Client: What surface does this nanobody cover on its target, the ethanolamine utilization protein EutQ from Alphaproteobacteria?

The target, possibly one domain of the protein: MTSTEKTPPRVARFADLSFAPRFAYPEMCEVTEVAGLADRSELAGGFARFRAAEIPWQVRYDELILVLEGQFSVETPEGVLSAGPRDTIWLPAGTPVTYRAEDALVFYSLQPASWASAEGEA

The starting nanobody: QVQLVESGGGLVQAGGTLKLSCAASGSSFTIINMAWYRQAPGKQRELVASIFENGYTKYADSVKGRFTISKDNAENTLYLRMNSLKPEDTAVYYCKANVLRGEDLYDYWGQGTQVTVSS

A model of the two together, with the target as the first chain:
Amino acid sequence: MTSTEKTPPRVARFADLSFAPRFAYPEMCEVTEVAGLADRSELAGGFARFRAAEIPWQVRYDELILVLEGQFSVETPEGVLSAGPRDTIWLPAGTPVTYRAEDALVFYSLQPASWASAEGEA
Amino acid sequence: QVQLVESGGGLVQAGGTLKLSCAASGSSFTIINMAWYRQAPGKQRELVASIFENGYTKYADSVKGRFTISKDNAENTLYLRMNSLKPEDTAVYYCKANVLRGEDLYDYWGQGTQVTVSS
């Protein structure tokens, strides 16, 4: 058995997903990863739900965000990036951001999936 | 855990200058953002200035051009240089750190340092 094999192709049914708190802000952000490091994938993706959110972050990965519901804003040094349903936001690794939303659902995809291991913990 | 200790507050005449410091200590961690907040009696705590890991800075409109936030990564110390102080700047000033461990963010706050600006 090798530990490097990826999990098989599958469908993640949205109705079956369970969201869990993300960051130290559980009332503002919940996520459910649908594929990532546990699959031995190079990228990770999932859904994030934001409620009355104001979350500072510095992006540790290259990231695409697709807005599915509501309005989602990312404050950056280049200005505020505002997006609604079907809009996408590109955030390169290193970007200082503040995520802002009253009520939004997004899909995110990021690379590398192993970003947290690179922060000095294995 | 992370401990934040502020210093440098005091009493100063209007138009004067103060430099606040915040020393961060603790076990291994990554600081995403550090900030100065202030709270005057009977008022809500408000953001004064923040600095991100990469050095990008933000300031409240009321302090732009008068205050400068900076950090010294070698000493794990955050600074706020306050010039042209006004009586309206009187408040307790708090240091905040936004700390990454693994995939999680944590907020840490200092105990505060009093700044009093007399007219």

Consultant: It covers a patch of strands and neighbouring loops, along with part of a helix. The target's F23, Y25, W57 and P96 offer rings to pack against, among charged residues such as R60 and E75. Numbering is sequential along each chain, with no antibody scheme. Every structure and outcome here is computed, and none is measured.

Client: What does T30D do in the binder's CDR1?

Consultant: This mutant ranks far worse than the starting design. T30 only grazes the target's R60 and E119, yet with aspartate there is no reliable model of the complex. The new negative charge may be unwelcome near E119, though such light contacts hardly explain so large a drop.

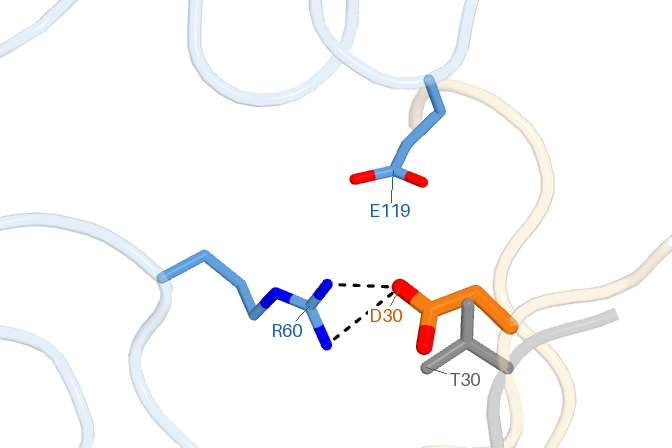
T30D beside the target's R60 and E119, with the old side chain gray, the new one orange and target residues blue. These views use one predicted model apiece and draw its polar contacts as dashes; the discussion ignores those that don't recur across predictions.

Client: And D104Y, in CDR3?

Consultant: It is predicted to be tolerated, without benefit, so D104 stays. Neither side chain makes lasting contact with the target. Elsewhere, the binder's I32 and L100 lose touch with target R60, and its N54 with target P96, at no apparent cost.

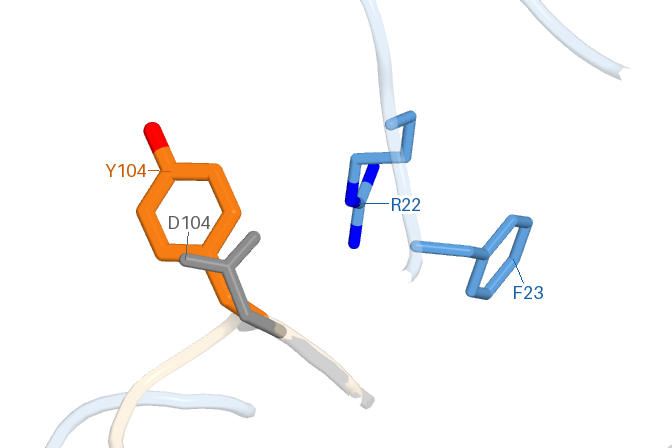
D104Y, shown with the target's R22 and F23.

Client: How does G102N fare in the same loop?

Consultant: It ranks about level and is not kept. Glycine brushes the target's W115 and A116, while asparagine finds no steady partner. The binder's D104 gains a salt bridge to target R22 and a hydrogen bond to the F23 backbone, but its L100 leaves target R60. New contacts need not mean a better design.

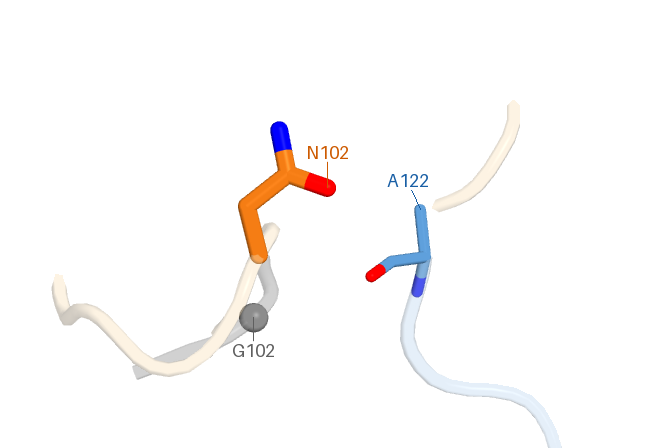
G102N, shown with the target's A122.

Client: What about Y56M in CDR2?

Consultant: That change is predicted to be severely damaging. The tyrosine lies against the target's P77 and P96, and with methionine the binder cannot be placed with confidence. Aromatic rings stack well on prolines, so a flexible chain probably lacks the flat face this spot suits.

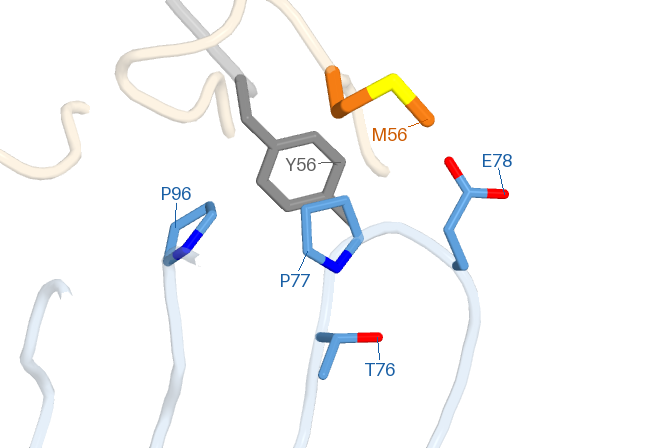
Y56M amid the target's T76, P77, E78 and P96.

Client: How does L100I, in CDR3, compare?

Consultant: The ranking hardly moves, and leucine stays. Isoleucine meets the same target residues, W57, R60 and E119, although the binder's I32 loses contact with R60. An aliphatic side chain of equal size seems to serve despite its different branching.

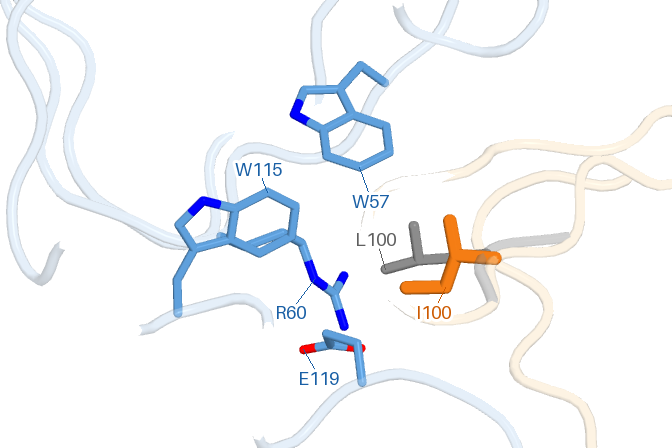
L100I with the target's W57, R60, W115 and E119.

Client: And L100Y at that position?

Consultant: This one ranks far worse. Leucine's packing against the target's W57, R60 and E119 gives way to a complex too uncertain to interpret. Since isoleucine is accepted, the likely difficulty is fitting tyrosine's longer, rigid ring and its hydroxyl into the same space.

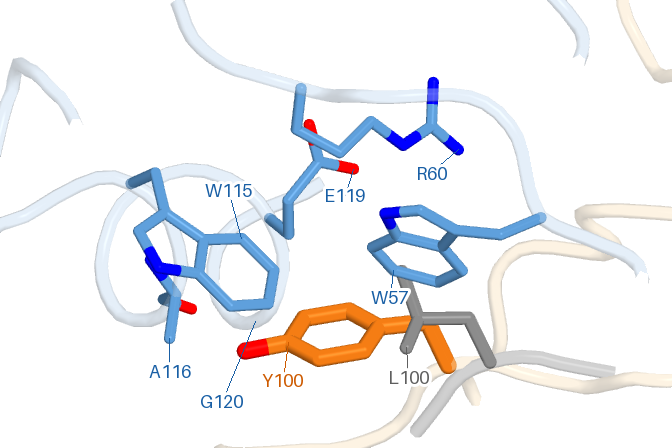
L100Y among target residues including W57, R60, W115 and E119.

Client: What happens with N54Q in CDR2?

Consultant: It is predicted to be tolerated, but is not carried forward. Asparagine has a backbone hydrogen bond with the target's Q58 and rests against Q58 and P96. The longer glutamine touches Q58 and G94 without that bond. The binder's E53 gains a hydrogen bond to Q58, perhaps compensating, while its L100 loses target R60.

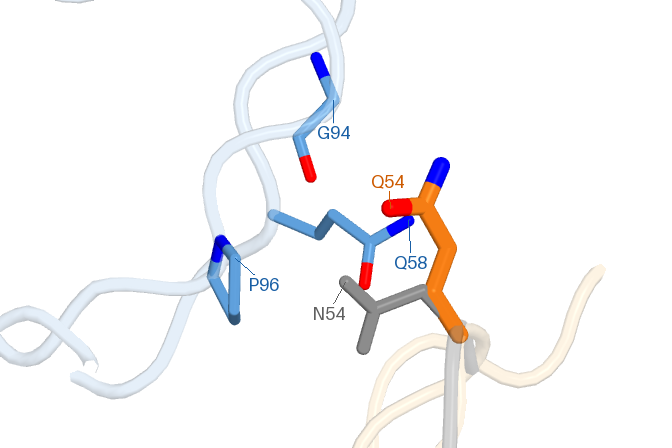
N54Q beside the target's Q58, G94 and P96.

Client: And next door, E53Q?

Consultant: It ranks about the same, leaving the starting design as the running best. The backbone hydrogen bond to target Q58 survives, and the salt bridge with target R60 becomes a hydrogen bond. The binder's N54 also slips off target P96. A neutral hydrogen-bond acceptor apparently suffices opposite this arginine.

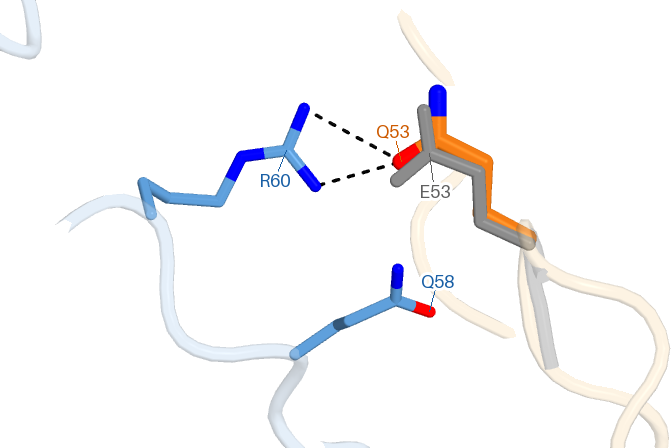
E53Q with the target's Q58 and R60.

Client: What comes of D107E in CDR3?

Consultant: This change is predicted to be advantageous, and the mutant becomes the running best. Both acids hydrogen-bond to the target's Y25 and lie against it. The new contact is elsewhere, between binder N33 and target P56. Glutamate's extra methylene may let the binder settle differently while still reaching Y25.

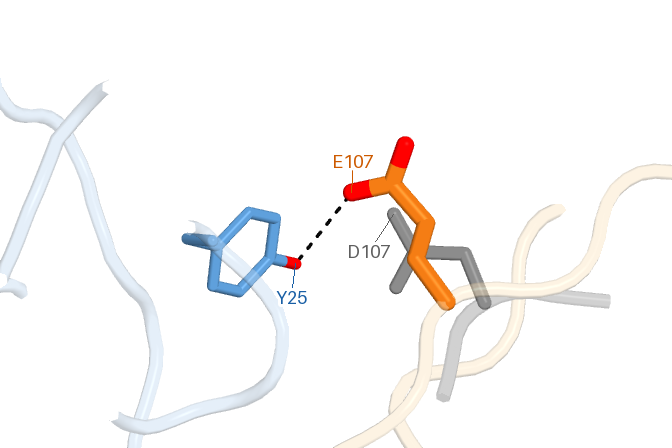
D107E beside the target's Y25.

Client: With D107E in place, what does N33D do in CDR1?

Consultant: It ranks far worse than the running best. Asparagine rests on the target's P56, whereas the aspartate mutant has no dependable binding arrangement. The two side chains are nearly the same shape, which suggests a penalty for burying a charge against the nonpolar proline.

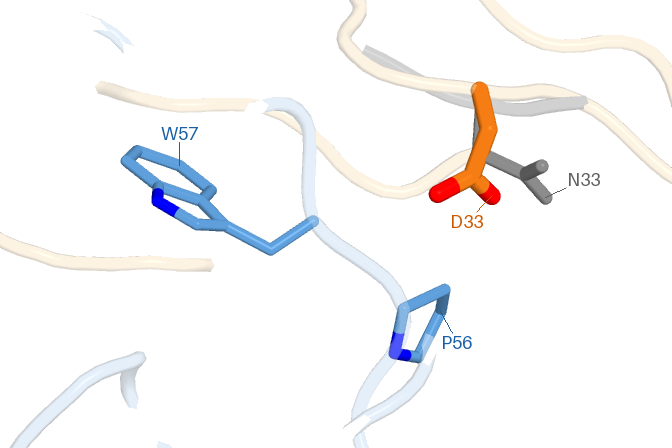
N33D laid onto the earlier design's pose, with the target's P56 and W57.

Client: How about F52Y in CDR2?

Consultant: It is predicted to be tolerated, with no gain, so F52 remains. In the running best, phenylalanine contacts the target's P56, W57, P96 and V97. Tyrosine keeps P96 and V97 and hydrogen-bonds to T98 and the V97 backbone, while binder N54 loses P96. The added polar bonds seem only to offset the lost packing.

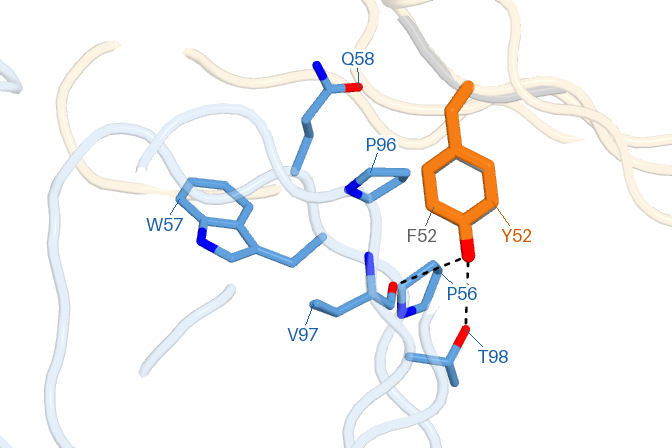
F52Y among the target's P56, W57, Q58, P96, V97 and T98.

Client: What is the effect of L105M in CDR3?

Consultant: The mutant ranks better, so L105M joins D107E in the running best. Leucine at this stage touches the target's F23 and W57, with a backbone-to-backbone hydrogen bond to A24. Methionine keeps these and also reaches Y25, although binder E103 loses target A116. Its flexible, sulfur-containing chain plausibly fits this aromatic cluster more closely.

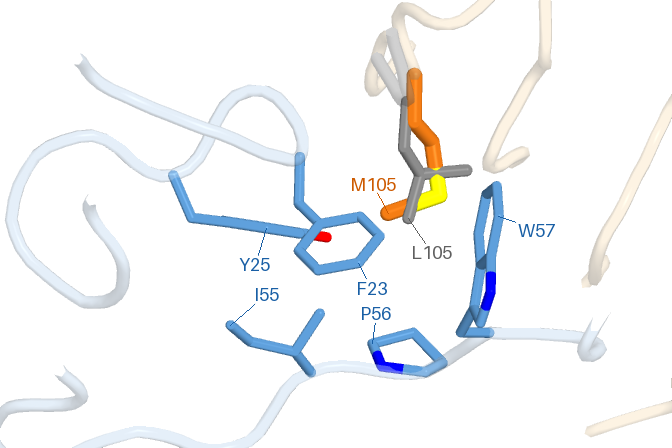
L105M with the target's F23, Y25, I55, P56 and W57.

Client: Back in CDR1, how does N33Y do?

Consultant: It is predicted to be advantageous and is carried forward with D107E + L105M. Tyrosine sits against the target's P56 as asparagine does, and binder I32 loses contact with target Q58. No new partner accounts for the gain, but an uncharged ring may cover the proline better, a reading that also fits the poor result for aspartate.

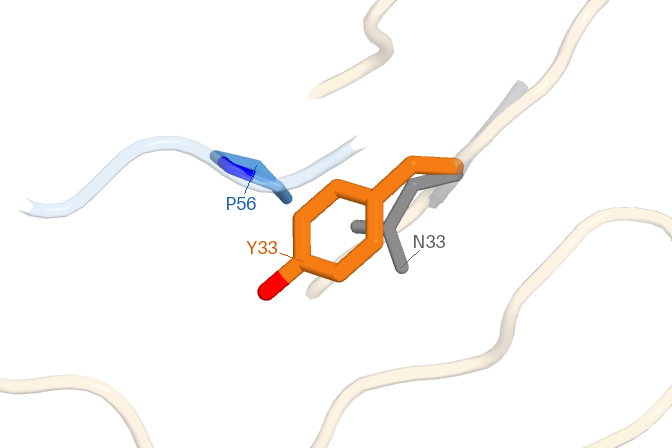
N33Y beside the target's P56.

Client: What does E53K do in CDR2?

Consultant: The prediction is that it is highly damaging. The backbone hydrogen bond to target Q58 persists, but the salt bridge is replaced by a positive charge close to target R60, and binder L100 loses its packing on that arginine. Because neutral glutamine is tolerated here, repulsion is a likelier cause than the missing salt bridge.

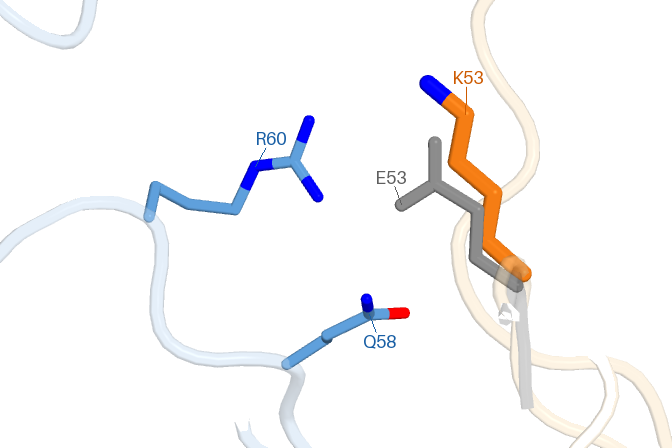
E53K with the target's Q58 and R60.

Client: And E103M in CDR3?

Consultant: It ranks level with the running best and is not adopted. Both residues make a backbone hydrogen bond to the target's R22 and lean on W115, with methionine adding A116. A backbone bond needs no particular side chain, which may be why the charge is dispensable.

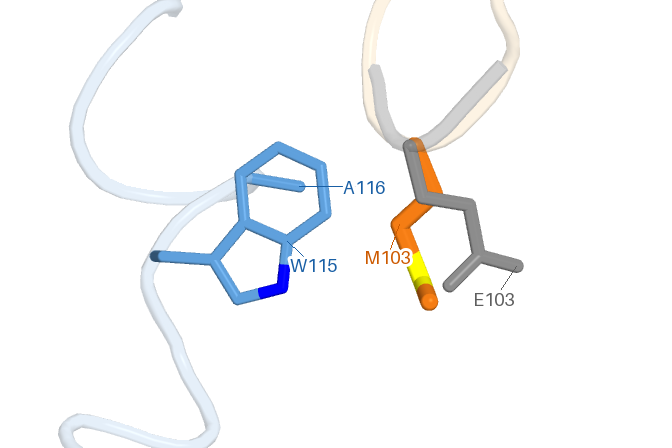
E103M beside the target's W115 and A116.

Client: What about G102W, just before it?

Consultant: This change is predicted to be tolerated, with no advantage, so glycine stays. Glycine skims the target's W115, A116 and E119, while tryptophan rests on G120. Together with the asparagine result, this suggests an edge position with room to spare and little to gain.

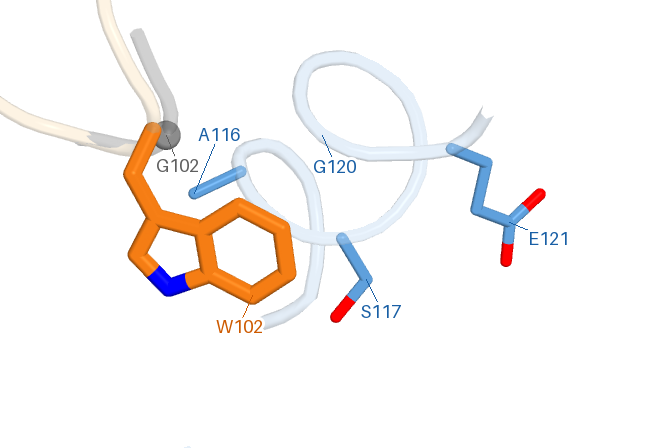
G102W with the target's A116, S117, G120 and E121.

Client: Which design is best overall?

Consultant: It is N33Y + L105M + D107E, which ranks far better than the start and has a confidently predicted interface.

Its sequence: QVQLVESGGGLVQAGGTLKLSCAASGSSFTIIYMAWYRQAPGKQRELVASIFENGYTKYADSVKGRFTISKDNAENTLYLRMNSLKPEDTAVYYCKANVLRGEDMYEYWGQGTQVTVSS

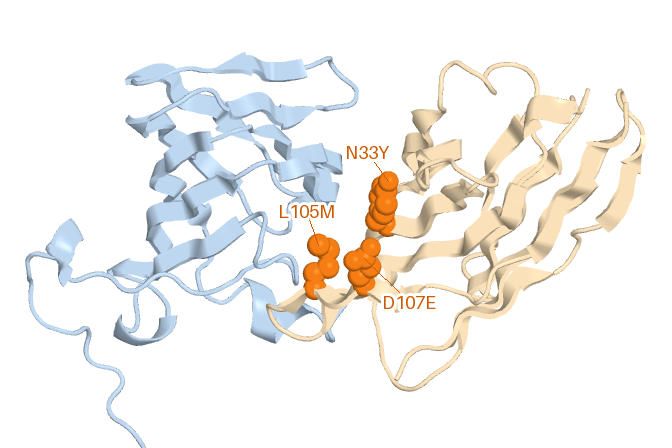
The whole final complex, with the target pale blue, the binder pale orange and the side chains of N33Y + L105M + D107E as orange spheres.

Client: So what does this target want from a binder?

Consultant: The predictions favor aromatic rings against the target's prolines: binder Y33 on P56, Y56 on P77 and P96, and phenylalanine or tyrosine at 52 on P96. In CDR3 they favor methionine at 105 among the target's F23, Y25 and W57, and leucine or isoleucine at 100 beside W57. Glutamate is preferred to aspartate at 107. In the final model it lies against target Y25, while the binder's K96 and N98 supply the hydrogen bonds to that tyrosine.

On the polar side, binder position 53 suits glutamate or glutamine facing target R60, and position 54 accepts either amide beside Q58. Binder K58 forms a modelled salt bridge with target E75, though no mutant tests its worth. Binder positions 102 to 104 accept the changes tried without improving.

The predictions argue against aspartate at binder position 30 or 33, a positive charge at 53, trading the ring at 56 for methionine, and a bulky tyrosine at 100.